The target was a TlpA family protein disulfide reductase from a Flavobacteriales bacterium.

Target sequence: MTGSSRLLVFYSLIGLMLSACGNRNPETGIEIGQFAPPISSVDIDGRPFELSDLKGSVVLLDFWGSWCGPCIKEAPTIVSINDEYASKGLKVVSIAIEKNDKTWKKATKKLGFNWDIQLVERSQFVRLNRIASAYEVTDIPSLFIIDEDGKILASKIHVEEARSILNQYF

Starting minibinder: QQQLTDDDFEDIYEENIYQLRSTEQEQEAYNSMSEEDQDRYFDFMVEFIKREEERRRQRQQQQ

This is the structural model for those sequences.
Amino acid sequence: MTGSSRLLVFYSLIGLMLSACGNRNPETGIEIGQFAPPISSVDIDGRPFELSDLKGSVVLLDFWGSWCGPCIKEAPTIVSINDEYASKGLKVVSIAIEKNDKTWKKATKKLGFNWDIQLVERSQFVRLNRIASAYEVTDIPSLFIIDEDGKILASKIHVEEARSILNQYF
Amino acid sequence: QQQLTDDDFEDIYEENIYQLRSTEQEQEAYNSMSEEDQDRYFDFMVEFIKREEERRRQRQQQQ
């Protein structure tokens, strides 16, 4: 008699605690098939930007910085991806992680980053950056592909993998 | 305040040349630079990449 009553109470408490532990939205995140974390920022011209406004387009997110040697090395490939796929509907969103704006503006011009959506988020380190933290990015370059519905198609990939995926997708 | 040299820039860049991603050490070194040296470091990286591409092209032509 006593064992059966204690087992019922035990199972009820476990179920309650498991239900109470969830404070995350499991549909939002950086895993494939999740909705990409929201981005609210300003572009290079000071215009407000919302990632959700790009629903209906495939998005390539490019986390980079003018100080980042590997980013500078990959820049021509990012430019060529935009040149090839922008007319097919691709939207490239560059997110620069910078301490200040001066070198960033020079770098975007010199590297040929000519698409409209050039975001900058000031921080001393990638891991402390507001947008990078939401995407769990701790080092750069780091690329994401987001589908037309706002879902993660690829997460933390390199530029050659991005080209391969975009070739298959378009 | 003493300007960094191209040898100083090369030391920072060579630690990262074979990495697919930057390190916090690269960012810390950059952040400690003056704004003038930050600008010069960017120019150094661009020029380094141009020289490496030229060397690659020349090797391909020697086949």

None of these binders was made or tested, so all structures and binding effects are computed predictions.

The first step changed binder glutamate 28, which only grazed target Phe125, to glutamine. For this variant, the interface was predicted to bind no differently. Gln28 rested against Phe125, but neither the closer contact nor the lost charge seemed to matter. The starting design remained the template, the best design so far and the basis for the next step.

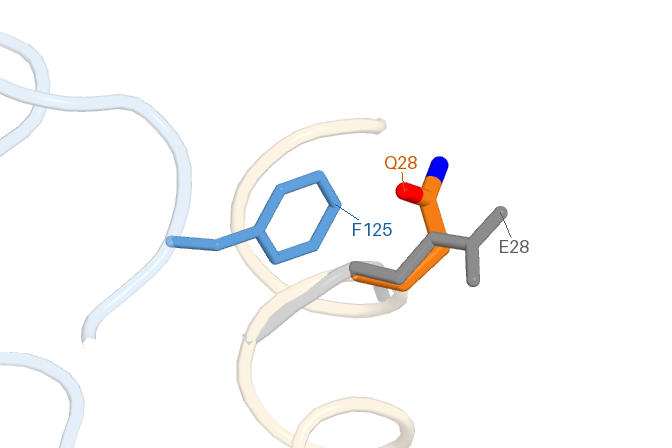
Glutamate 28 to glutamine beside target Phe125, with the old side chain gray, the new one orange and target residues blue. Each close-up shows one of several predicted models, with close polar atoms joined by dashes; some don't hold up in repeat predictions, and the text doesn't count them.

Next, binder glutamine 19, a loop residue at the fringe of target Pro70, became threonine. In the model, this seemed to leave affinity where it was. Thr19 was just as marginal to Pro70, so there was probably little to gain or lose. The template was unchanged.

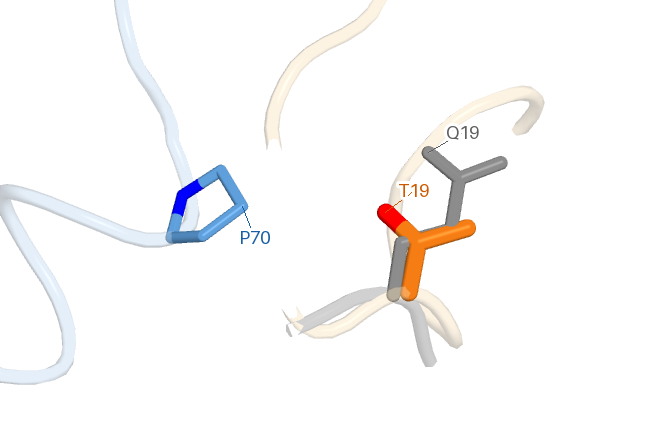
Glutamine 19 to threonine, with target Pro70.

The third step combined glutamate 24 to valine with phenylalanine 42 to aspartate. Binder Glu24 had contacted target Phe125 and formed a salt bridge with Arg127, while binder Phe42 had lain against target Ile72, Thr103, Lys106, Ala107, Lys110 and Leu111. This form was predicted to perform far worse than the template and was dropped. No reliable bound arrangement emerged. Losing a salt bridge and putting a charge against a largely nonpolar patch could each be costly, but their effects could not be separated.

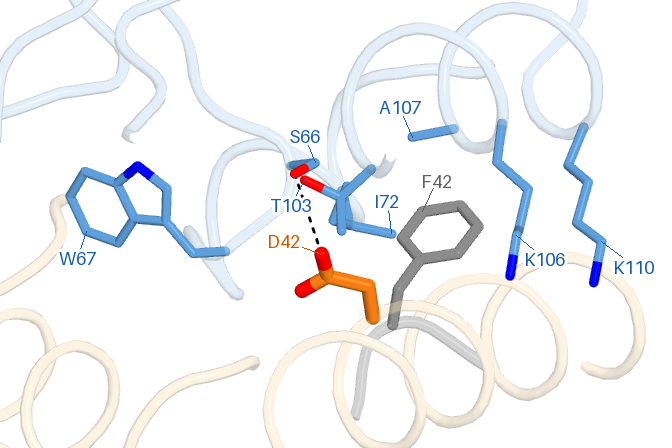
Phenylalanine 42 to aspartate, with target Trp67, Ile72, Thr103, Lys106, Ala107 and Lys110.

Binder tyrosine 30, which leaned on target Trp67, was then changed to phenylalanine. The modelled interface was plausibly as stable as before, and the template stood. Phe30 kept the Trp67 contact and also reached target Thr103. The ring apparently sufficed without its hydroxyl group.

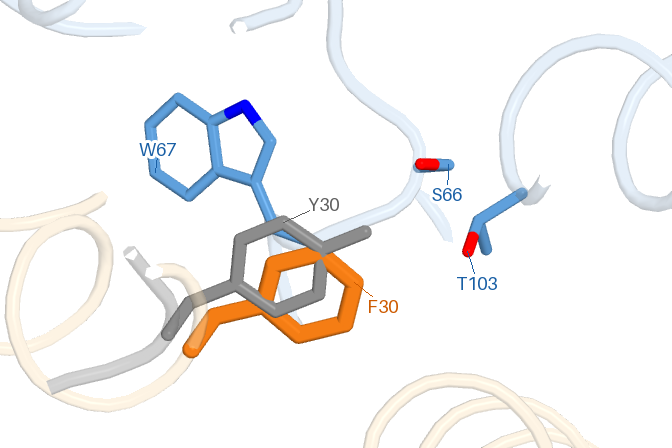
Tyrosine 30 to phenylalanine, with target Ser66, Trp67 and Thr103.

The fifth step changed binder glutamine 27 to leucine. The glutamine had lain against target Trp67 and Phe125 and hydrogen-bonded to the backbone of Gln124 and Val126. With leucine, the binder was predicted to hold the target more tightly, and this became the template. Leu27 gave up the hydrogen bonds but kept both aromatic neighbors, which likely suited a nonpolar side chain better than an amide. Elsewhere, binder Ile17 met target Pro70, and binder Thr23 gained contact with target Trp67 and a hydrogen bond to Asp139, while binder Leu20 and Arg21 lost contacts.

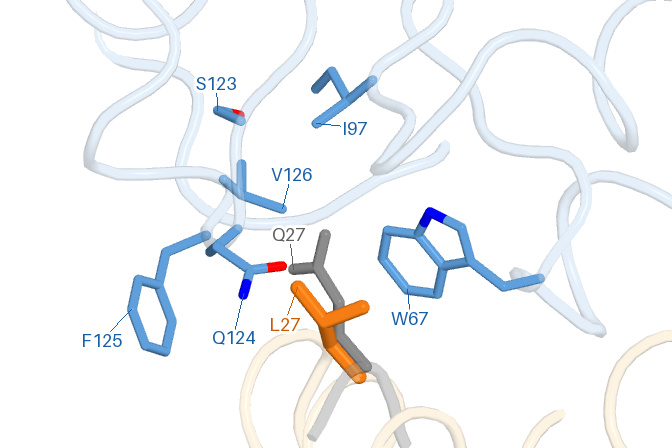
Glutamine 27 to leucine, with target Trp67, Gln124, Phe125 and Val126.

Two replacements followed together, leucine 27 to valine and valine 46 to threonine. Binder Leu27 had touched target Trp67 and Phe125, and binder Val46 had touched target Lys110. This variant was predicted to bind worse and was set aside. Val27 still reached both rings, but Thr46 only brushed target Ile72 and Lys110, and the recently gained contacts of binder Ile17 and Thr23 disappeared. A shorter side chain at 27, a more polar one at 46, or both could have been responsible.

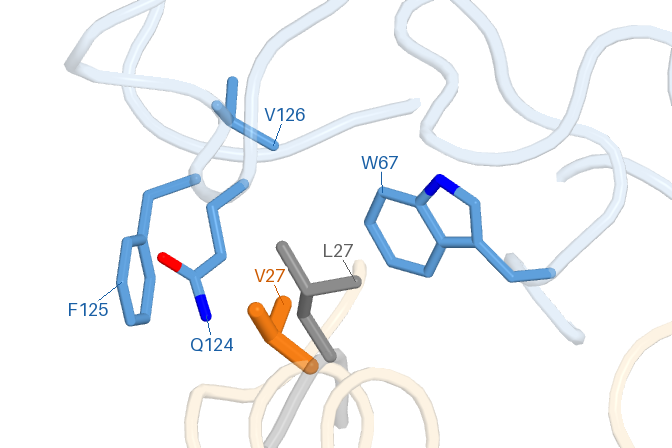
Leucine 27 to valine, with target Trp67, Gln124, Phe125 and Val126.

Binder leucine 27, against target Trp67 and Phe125, was next changed to arginine. Computed affinity appeared lower, so leucine stayed. Arg27 kept Trp67 but left Phe125 for target Gln124, hydrogen-bonding to the backbone there and at Ser123. The same Ile17 and Thr23 contacts were lost again. Since both glutamine and arginine made backbone hydrogen bonds yet trailed leucine, nonpolar fit seemed the more valuable feature here.

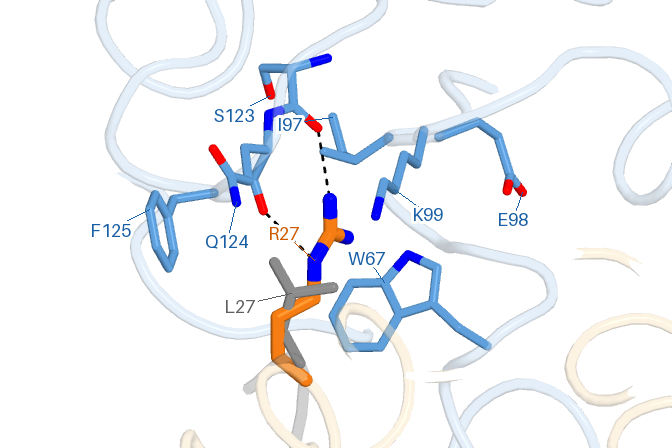
Leucine 27 to arginine, with target Trp67, Ser123, Gln124 and Phe125.

The eighth step paired tyrosine 30 to phenylalanine with isoleucine 49 to valine. In the template, binder Tyr30 touched target Trp67, and binder Ile49 touched target Ile72 and Pro76. This form was predicted to outperform the template, and both replacements were carried forward. The new residues kept the same partners, and binder Glu24 gained contact with target Val126. The earlier neutral result for Phe30 hinted that the smaller Val49 helped, but that comparison used a different template, so the credit remained with the pair.

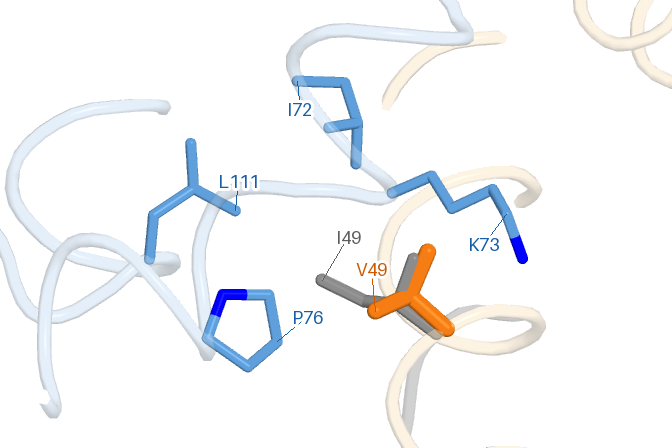
Isoleucine 49 to valine, with target Ile72, Lys73, Pro76 and Leu111.

Binder phenylalanine 42 then became leucine. Its ring had spanned target Ser66, Ile72, Thr103, Lys106, Ala107 and Lys110. The modelled interface was plausibly more stable, and the variant became the template. Leu42 touched only Thr103, Lys106 and Ala107, but binder Asp39 now lay against target Lys106, and binder Val46 against target Lys110. A smaller side chain that was still nonpolar may have let this binder helix seat better.

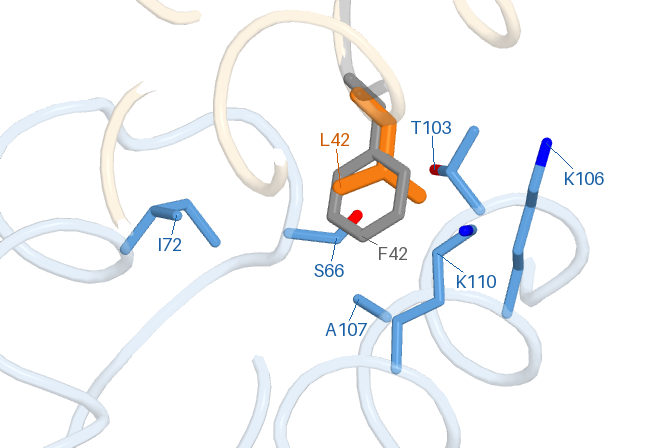
Phenylalanine 42 to leucine, with target Ser66, Ile72, Thr103, Lys106, Ala107 and Lys110.

The tenth step shortened binder isoleucine 17, in contact with target Gly69, Pro70 and Lys73, to valine. The binder appeared in the prediction to hold just as tightly, and Ile17 was retained. Val17 kept only Lys73, while binder Glu52 formed a salt bridge with that lysine, perhaps offsetting the lost packing.

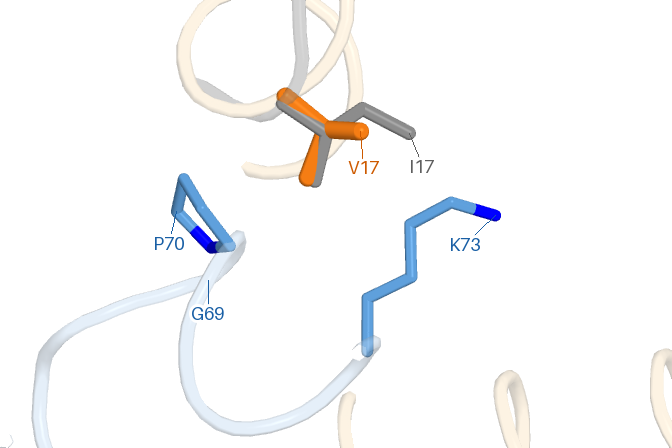
Isoleucine 17 to valine, with target Gly69, Pro70 and Lys73.

Binder glutamate 53, which rested on target Pro76, was changed to arginine. This variant was predicted to bind far worse and was discarded. Arg53 still touched Pro76, so the local contact did not explain the drop. Farther away, binder Ile17 lost target Gly69 and Pro70, and binder Thr23 lost target Trp67. Reversing the charge near a lysine-rich target surface may have shifted the binder.

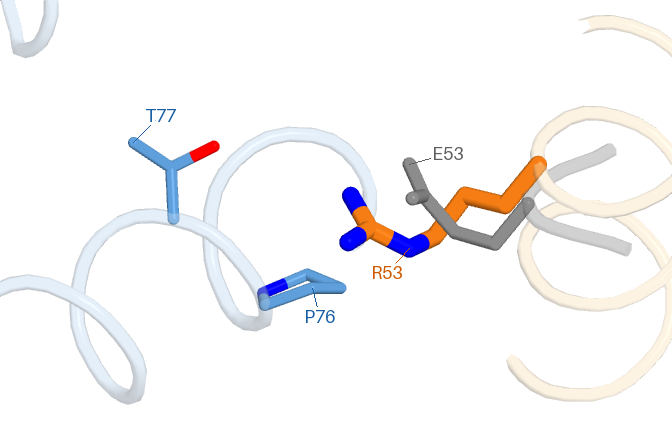
Glutamate 53 to arginine, with target Pro76 and Thr77.

Next came binder tyrosine 13, which lay over target Gly69, to threonine. Predicted affinity seemed far lower, and the template was kept. Thr13 made no consistent contact with the target, and binder Ile17 came away from target Gly69, Pro70 and Lys73. Glycine leaves room for a large ring to approach the backbone, and threonine was probably too short to anchor the binder's first helix there.

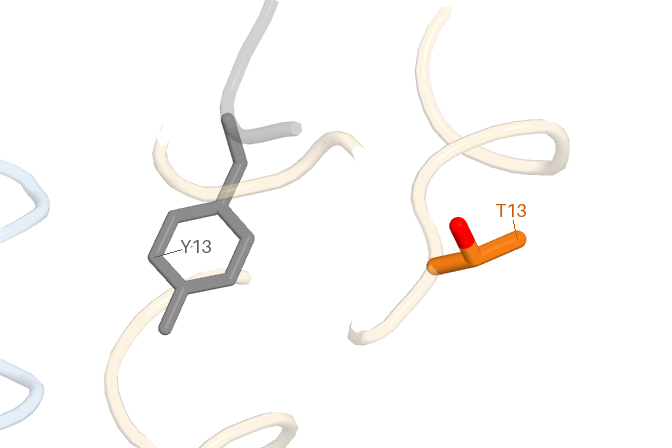
Tyrosine 13 to threonine, with the old binder laid onto the new pose and no target residue near enough to draw.

Binder asparagine 16, which only skimmed target Pro70, became alanine. This form was predicted to perform on a par with the template and was not adopted. Ala16 remained peripheral, and although binder Ile17 lost target Gly69, the asparagine side chain appeared dispensable.

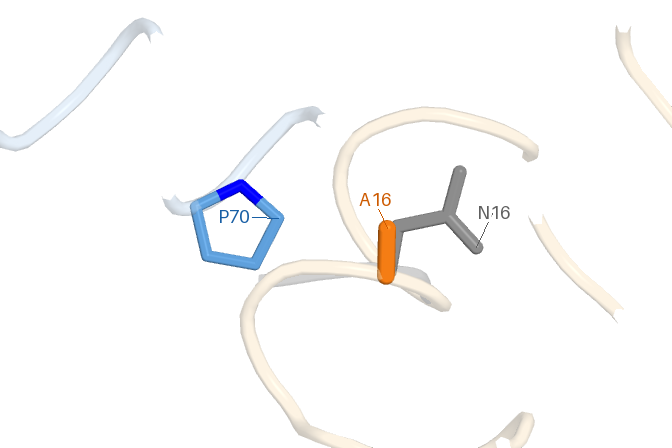
Asparagine 16 to alanine, with target Pro70.

The fourteenth step changed binder threonine 23 to serine. The threonine had touched target Trp67 and Asp139, hydrogen-bonding to Asp139 and to the backbone of Ile140. The computed interface was plausibly as stable as before, so Thr23 stayed. Ser23 preserved these interactions and added a hydrogen bond from its own backbone to Asp139. The shared hydroxyl likely mattered more than threonine's methyl group.

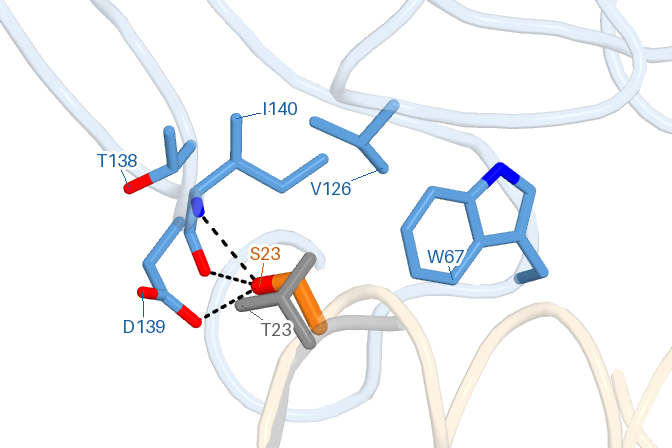
Threonine 23 to serine, with target Trp67, Thr138, Asp139 and Ile140.

Binder methionine 45, lying against target Trp67 and Ile72, was changed to leucine. The binder was predicted to hold the target far less tightly, and methionine was retained. Leu45 kept Ile72 but exchanged Trp67 for target Gly69, which binder Ile17 no longer touched. Methionine's long, flexible chain apparently reached the tryptophan in a way that branched leucine could not, although both are nonpolar.

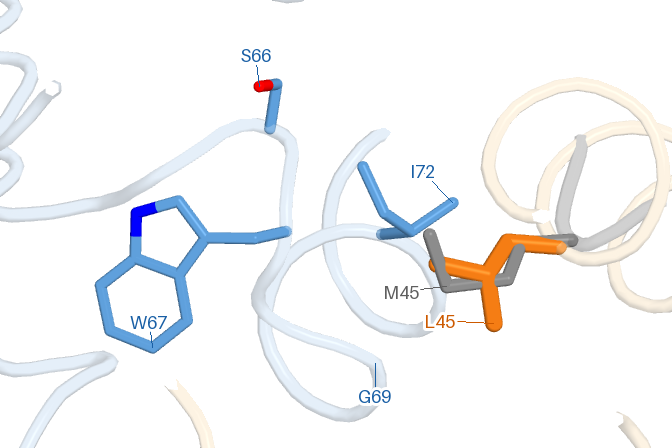
Methionine 45 to leucine, with target Ser66, Trp67, Gly69 and Ile72.

Binder aspartate 39, which lay against target Lys106 and formed a salt bridge with it, became glutamate. The variant was predicted to bind no differently, leaving the template in place. Glu39 lost the close packing but kept the salt bridge, suggesting that charge counted for more than length.

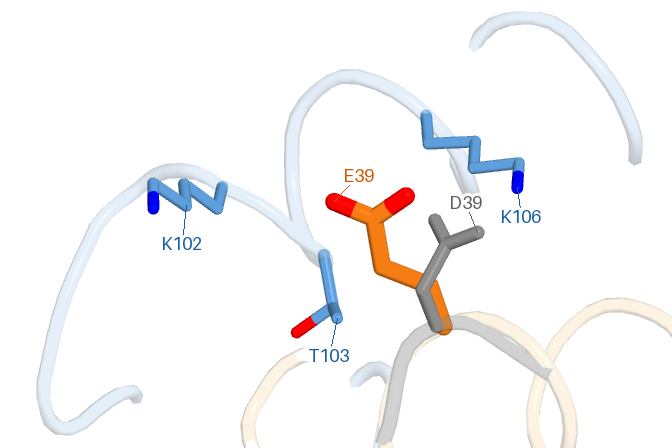
Aspartate 39 to glutamate, with target Lys102, Thr103 and Lys106.

Binder aspartate 43, salt-bridged to target Lys106 and Lys110, was changed to tryptophan. In the model, this appeared to leave affinity far lower, and it was rejected. Trp43 lost the salt bridges and made only glancing contact with Lys110. A bulky neutral ring was presumably a poor substitute for a carboxylate beside these lysines.

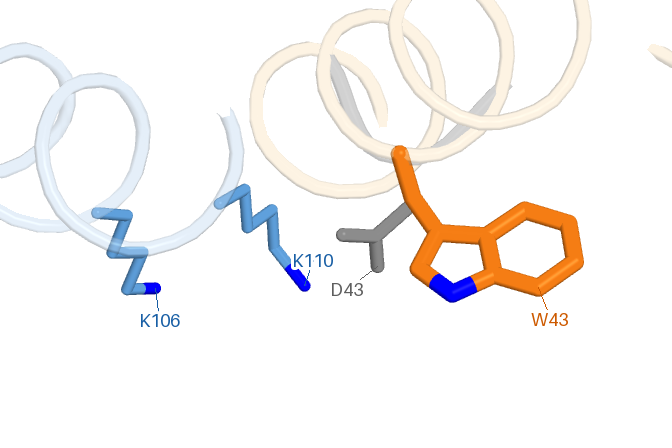
Aspartate 43 to tryptophan, with target Lys106 and Lys110.

The best design overall came from the ninth step. It carried glutamine 27 to leucine, tyrosine 30 to phenylalanine, phenylalanine 42 to leucine and isoleucine 49 to valine. Its interface was confidently modelled, and it was predicted to bind far better than the starting design.

Final sequence: QQQLTDDDFEDIYEENIYQLRSTEQELEAFNSMSEEDQDRYLDFMVEFVKREEERRRQRQQQQ

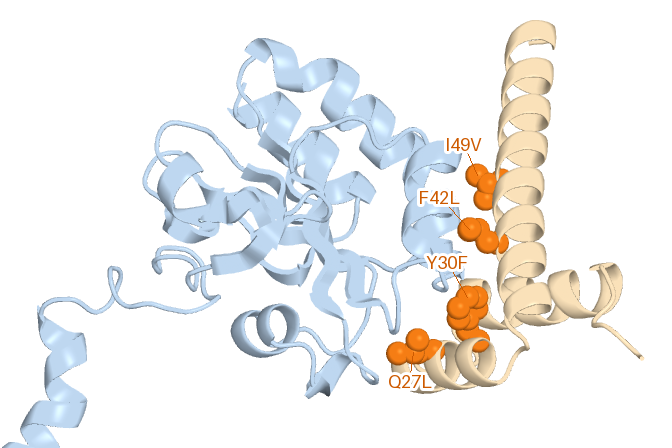
The whole final complex, with the target pale blue, the binder pale orange and the side chains that differ from the start as orange spheres.

The predictions favored a closely fitted nonpolar center around target Trp67, Ile72 and Phe125. On the binder, this meant leucine at 27, an aromatic ring at 30 and methionine at 45. They also favored a large ring at binder position 13 over target Gly69, leucine over phenylalanine at 42 against target Thr103, Lys106 and Ala107, and valine at 49 against target Ile72 and Pro76, the last supported only together with Phe30.

Around that center, the favored design offered a small hydroxyl side chain at 23 for target Asp139 and Ile140, and acidic residues at 39 and 43 for target Lys106 and Lys110. Binder Glu24 paired with target Arg127, though it was never varied alone. Binder positions 16, 19 and 28 tolerated the replacements tried, as did 17 with valine. The predictions argued against glutamine or arginine at 27, threonine at 13, leucine at 45, tryptophan at 43 and arginine at 53, and against the combinations of Val24 with Asp42 and Val27 with Thr46.